User: The target is an Sm-like domain containing protein: MATNLKLIRLISGEELMSEVTAETDTVISIKNPVRVVLMPNKVDPKTPTVGFAPWVEFSEEKDFTIHKAHVIVTMKPVQEFINQYNSMFGGIVSVPTTKLIIPGM

The starting design is an 81-residue minibinder: SPVRLTRDLMERFFADLARRYNATARFDPEEGVRLYLDRGGQRFSFLYSSRPPRLALNFGPFYEDIVDWFFDELERFLERQ

Structure prediction before any mutation:
């Protein structure tokens, strides 16, 4: 399970969600960053839809260091986003022991 | 007519997908309704939360097909209701 999860808005306009592993005056070190993107809901446009996708797709590296000059702000994610992030990385807390319950069965 | 995604609807939808695709549905009073689906060697997680209403979809690289599939399945499910 990842700890110290943050939302990070970059000067590129991207919003990342990532574990923060270290921080100095000039850099922030992150692990397993994902992009957080708004997506359309073609069935119910009034239900906001958020996608979580890997930030880095062409490297097997999981750890990165970002210069703080490229960071606009860091923020605490809501619990729903923390749970969603952990489901992407097989986090134990996010249900390896599934409550497999099918309603109405 | 307009469609609103409600918790009851999404519970029935995720249960239907779980049975048809041998996927795992989880219902949590506080978090919402979650479906885990394995496709192409990757596990996808779909969450409908109800407070506030929101969908959260996580997916791997090259994932437009899974999002299109999800909403196509939802449209088909609604036609069968």
């Amino acid at each position: 399970m990842a700890t110290n999860l943050k939302l990070i808005r970059l000067i590129s306009g991207e919003e990342l969600m990532s574990e923060v592993t270290a921080e100095t005056d000039t850099v922030i070190s992150i692990k397993n960053p994902v992009r957080v993107v708004l997506m359309p809901n073609k069935v119910d446009p009034k239900t906001p839809t958020v996608g979580f996708a890997p930030w880095v797709e062409f490297s097997e590296e999981k750890d990165f260091t970002i210069h703080k000059a490229h960071v606009i702000v860091t923020m605490k994610p809501v619990q729903e986003f923390i749970n969603q992030y952990n489901s992407m990385f097989g986090g134990i807390v996010s249900v390896p022991t599934t409550k497999l319950i099918i309603p109405g069965m | 007519s307009p469609v609103r995604l409600t918790r009851d609807l999404m519970e029935r939808f995720f249960a239907d997908l779980a049975r048809r695709y041998n996927a795992t549905a989880r219902f949590d009073p506080e978090e919402g309704v979650r479906l885990y689906l394995d496709r192409g060697g990757q596990r996808f997680s779909f969450l409908y939360s109800s407070r506030p209403p929101r969908l959260a979809l996580n997916f791997g690289p090259f994932y437009e097909d899974i999002v299109d599939w999800f909403f196509d399945e939802l449209e088909r499910f609604l036609e069968r209701q």

Where do they meet?

Expert: The binder's fourth strand pairs with the target's backbone from Pro48 to Phe52. Its sheet faces a target helix bearing Glu80, Gln84 and Met88, while its second helix and N-terminal loop meet the target's Met39 to Asp44. All structures and binding outcomes here are computational estimates, and none has been measured.

User: What happens with P53I and L55E in the binder?

Expert: Predicted binding is greatly reduced. Binder Pro53 only grazes the target, whereas Leu55 packs on target Thr49 and makes backbone hydrogen bonds to Pro48 and Val50. The variant has no reliable pose. A charge may disturb the strand pairing, but either substitution could be responsible.

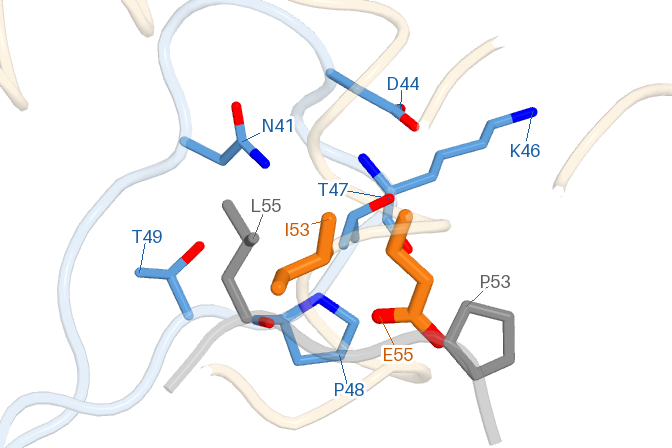
P53I and L55E overlaid on the earlier pose near target Pro48 and Thr49, with old side chains gray, new ones orange and target residues blue. Only one of the repeated predictions is pictured each time, with dashes for its possible hydrogen bonds; only those that persist from model to model count as bonds in the text.

User: And P2H with N58A?

Expert: The pair is predicted to be tolerated. Binder His2 adds a contact with target Pro45. Ala58 gives up the asparagine's hydrogen bond to target Gln84 but still packs on Gln84 and Met88, so that bond seems dispensable. The starting design remains the incumbent, the best so far.

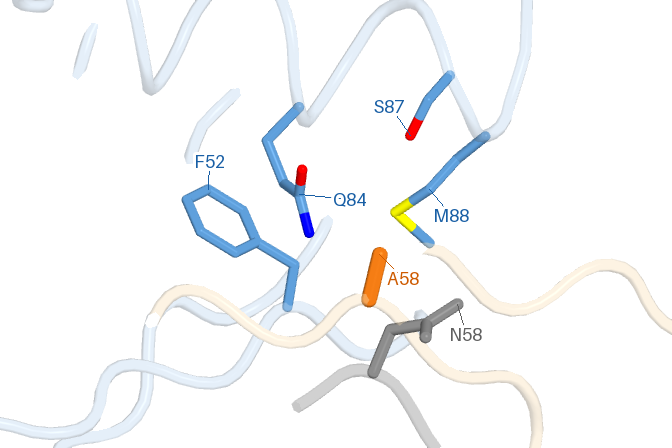
N58A beside target Gln84 and Met88.

User: What about L57I with F59A?

Expert: This variant is a far poorer predicted binder. In the incumbent, binder Leu57 and Phe59 both pair with the target's strand, Leu57 packing on Thr49 and Phe59 on Met39, Gly51 and Ala53. No dependable pose emerges afterward. Losing the ring could matter, but the two effects cannot be separated here.

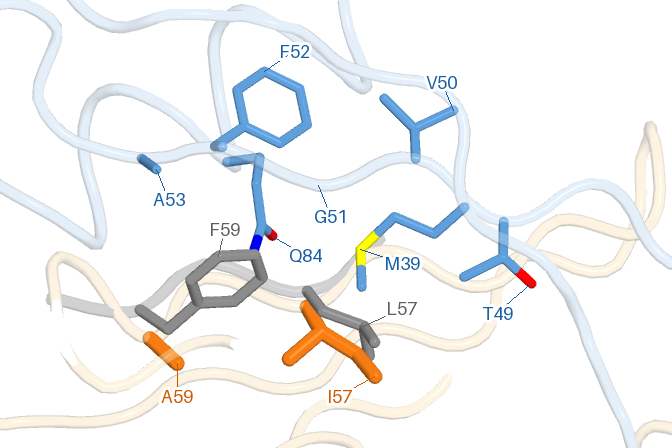
L57I and F59A overlaid on the earlier pose near target Met39, Thr49 and Phe52.

User: How do E11R and P61E fare?

Expert: They are predicted to be severely damaging, leaving the pose uncertain. Binder Glu11 hardly reaches target Pro103, while Pro61 rests on target Glu57. Glutamate there might repel Glu57 or loosen the binder's loop, though Arg11 may also contribute.

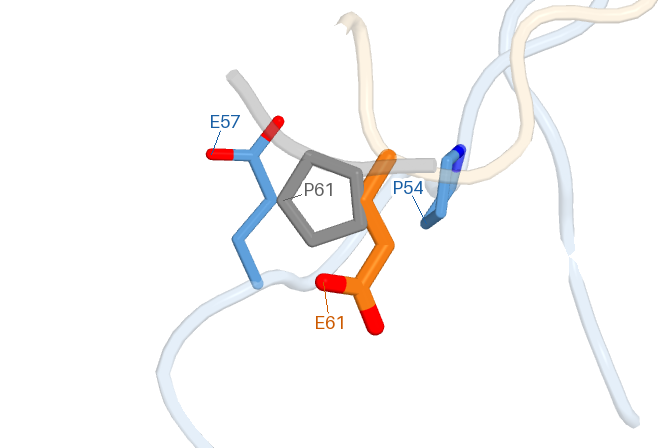
P61E overlaid on the earlier pose near target Pro54 and Glu57.

User: What does F71Y do?

Expert: Predicted binding is essentially unchanged. Binder Tyr71 keeps the ring's packing on target Asn41 and Lys42 and adds a hydrogen bond to Thr49. The hydroxyl evidently fits without bringing a net benefit, and Phe71 stays.

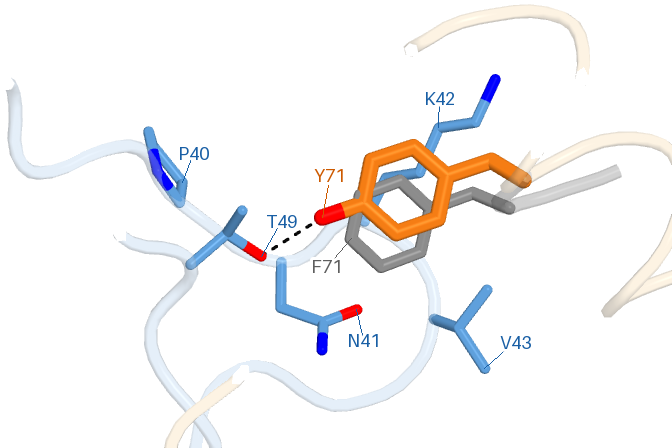
F71Y beside target Asn41, Lys42 and Thr49.

User: And A56L with N58A?

Expert: Together they are predicted to boost binding greatly, and this variant becomes the incumbent. Binder Ala56 packs only on target Gln84. Leu56 also reaches Val50, Phe52, Glu80 and Phe81, and its backbone hydrogen-bonds to Gln84. Ala58 again trades away a hydrogen bond while keeping its packing. Leucine plausibly fills a largely hydrophobic hollow between the target's strand and helix, although it is not tested apart from Ala58.

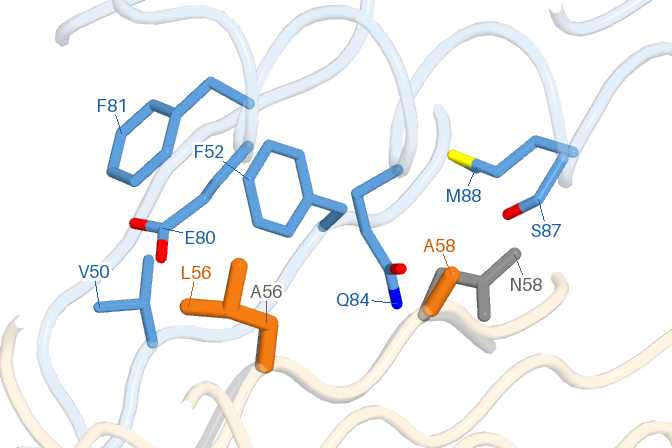
A56L and N58A among target Phe52, Phe81, Gln84 and Met88.

User: What comes of adding S49V?

Expert: It is predicted to be advantageous, so it joins Leu56 and Ala58 in the incumbent. Binder Ser49 hydrogen-bonds to target Glu80, whereas Val49 only brushes it, so the direct contact does not explain the gain. Valine favors strands and may steady the binder's sheet, where Leu47 now packs on target Gln84.

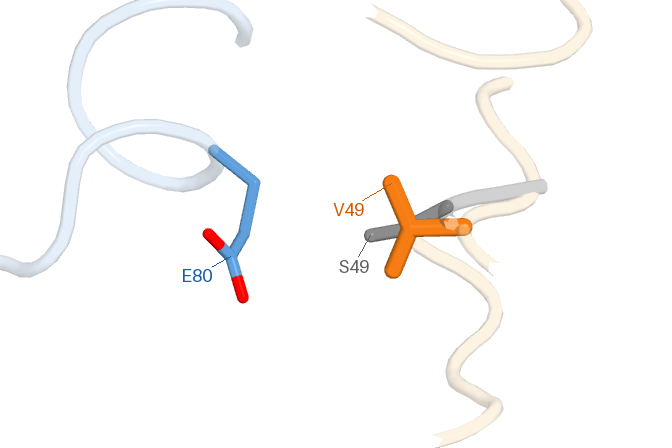
S49V near target Glu80, with the old binder overlaid on the new pose.

User: What about L47R?

Expert: It is predicted to diminish binding. Binder Arg47 replaces leucine's packing on target Gln84 with a hydrogen bond, and leans on Asn83. Meanwhile binder Arg34 loses its own bond to Gln84, so the arginines may compete for it. Leu47 stays.

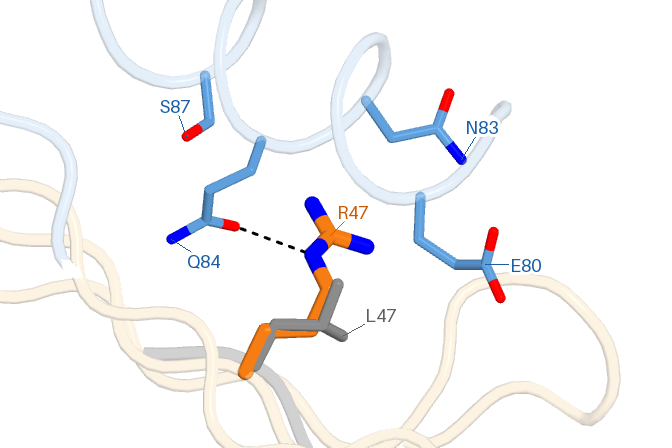
L47R beside target Asn83 and Gln84.

User: And V49P with L56H?

Expert: The result is a large predicted loss. Binder Pro49, like valine, scarcely meets target Glu80. His56 hydrogen-bonds to Glu80 but loses leucine's packing on target Phe52 and the backbone bond to Gln84. A polar ring may suit this hollow poorly, and proline may distort the binder's strand; either could account for the result.

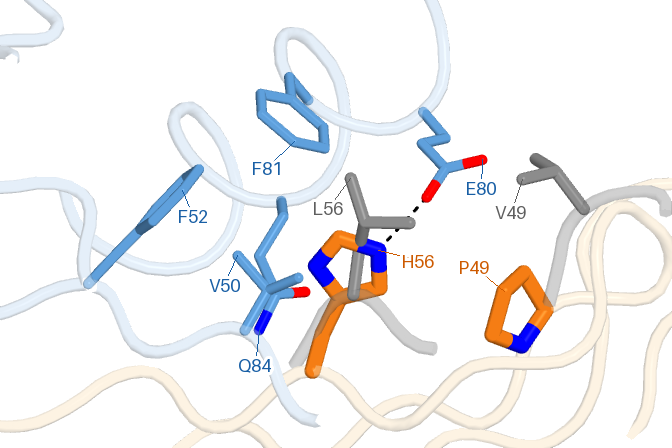
V49P and L56H near target Phe52, Glu80 and Gln84.

User: How do A15L and F59A compare with the incumbent?

Expert: Predicted binding is reduced. Binder position 15 makes no lasting target contact with either side chain. Ala59 keeps the backbone bond to target Phe52 but loses the ring's packing on Met39 and Gly51. That is a plausible cause, though Leu15 could affect the binder's fold.

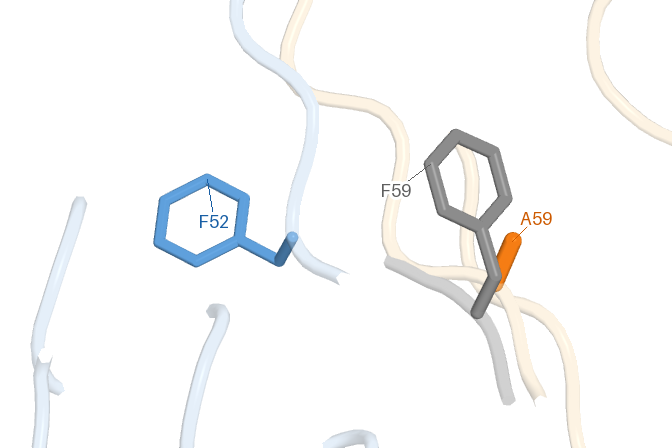
F59A near target Phe52, with the old binder overlaid on the new pose.

User: What happens with F71L?

Expert: This is a poorer predicted binder. In the incumbent, binder Phe71 spans target Asn41, Lys42 and Thr49, while Leu71 reaches only Lys42. Since tyrosine is tolerated, a broad aromatic ring seems to matter more than hydrophobicity alone.

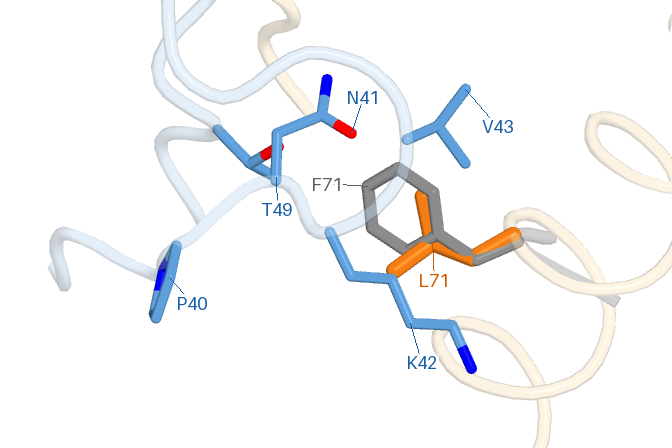
F71L beside target Asn41, Lys42 and Thr49.

User: And L57I by itself?

Expert: It is predicted to be tolerated. Binder Ile57 keeps leucine's packing on target Thr49 and its backbone bonds to Val50 and Phe52. This casts suspicion on F59A in their earlier pairing, albeit in a different background. The incumbent keeps Leu57.

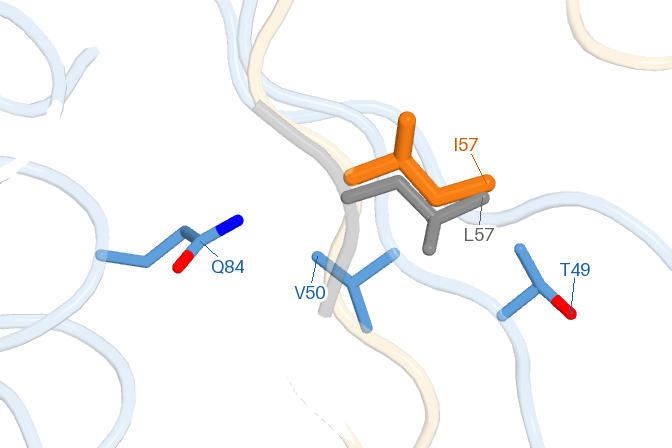
L57I beside target Thr49 and Val50.

User: What about P2H alone?

Expert: Predicted binding holds about level. Binder Pro2 has no consistent contact, and His2 just skims target Pro45, while binder Val3 slips off target Val43. This fringe appears to matter little, and Pro2 stays.

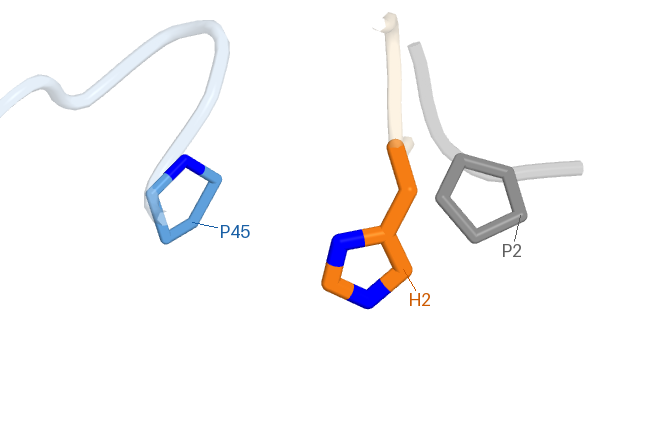
P2H near target Pro45.

User: What does D38E do?

Expert: It brings no real predicted gain or loss, and is not kept. Binder position 38 retains its charge, and neither side chain steadily engages the target.

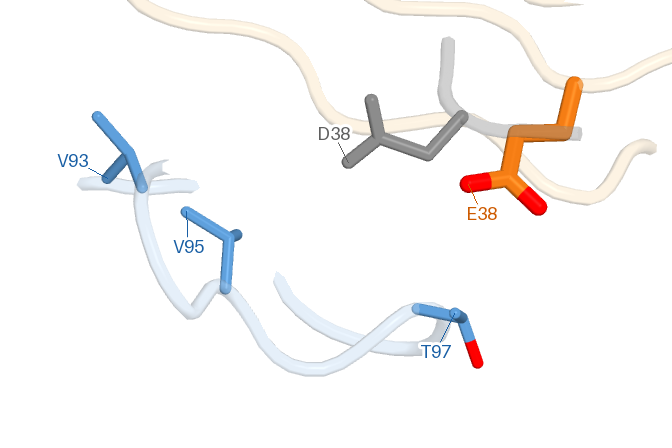
D38E with target Val93, Val95 and Thr97.

User: And L55R?

Expert: It is predicted to be damaging. Binder Arg55 loses leucine's backbone bonds to target Pro48 and Val50 and its packing on Thr49. The pose shifts, breaking binder Arg54's salt bridge to target Glu80 and pulling Leu56 off target Phe52. With glutamate also appearing in a poorer variant, this position seems ill suited to charge.

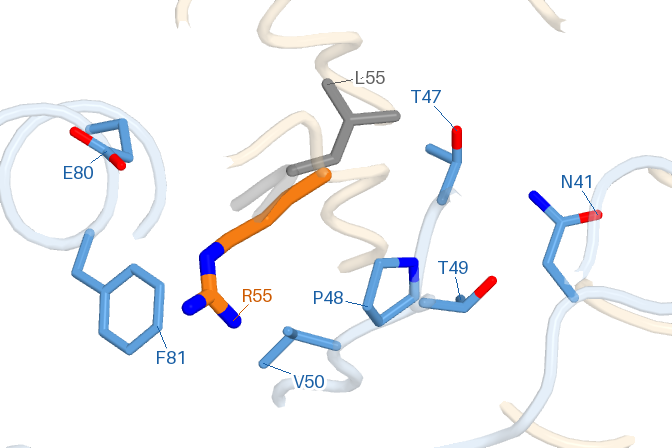
L55R near target Pro48, Thr49 and Val50.

User: What about F62L?

Expert: Predicted binding is much the same. Neither phenylalanine nor leucine at binder position 62 holds a contact with the target, so the incumbent stands.

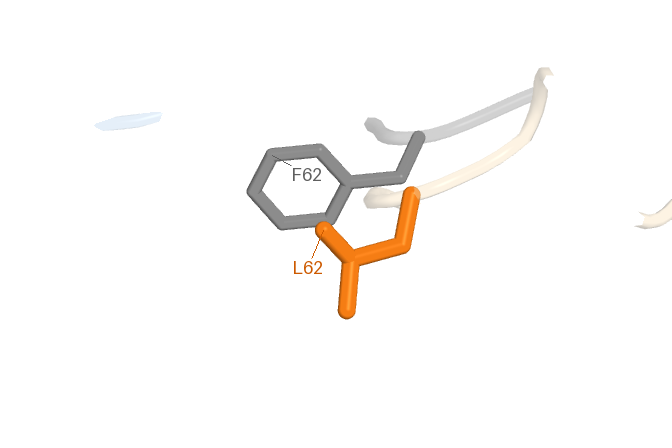
F62L with the old binder overlaid on the new pose and no target residue close enough to draw.

User: Which design is best overall?

Expert: The one carrying S49V, A56L and N58A is a far better predicted binder than the start, with a confidently modelled interface: SPVRLTRDLMERFFADLARRYNATARFDPEEGVRLYLDRGGQRFSFLYVSRPPRLLLAFGPFYEDIVDWFFDELERFLERQ

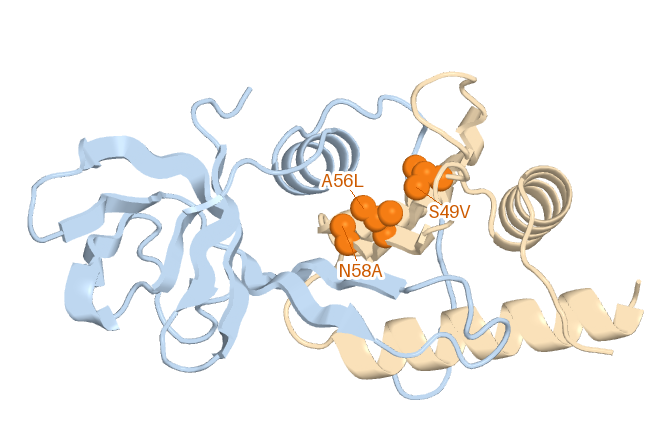
The final complex, with the target pale blue, the binder pale orange and the changed side chains as orange spheres.

User: So what does this target want from a binder?

Expert: The predictions favor a strand paired with the target's backbone from Pro48 to Phe52, carrying nonpolar side chains. On the binder, that means leucine at 55 and leucine or isoleucine at 57 against target Thr49, and leucine at 56 reaching target Phe52 and Phe81, with alanine sufficient at 58. They also favor phenylalanine at 59 over target Met39, an aromatic ring at 71 against target Asn41 and Lys42, and leucine at 47 and valine at 49 facing the target's helix.

They disfavor arginine at binder positions 47 and 55 and loss of the ring at 71. Glu55, His56, Pro49, Ala59 and Glu61 are also suspect, though each appears only alongside another substitution. Throughout, the models favor close packing and intact strand pairing over extra side-chain hydrogen bonds.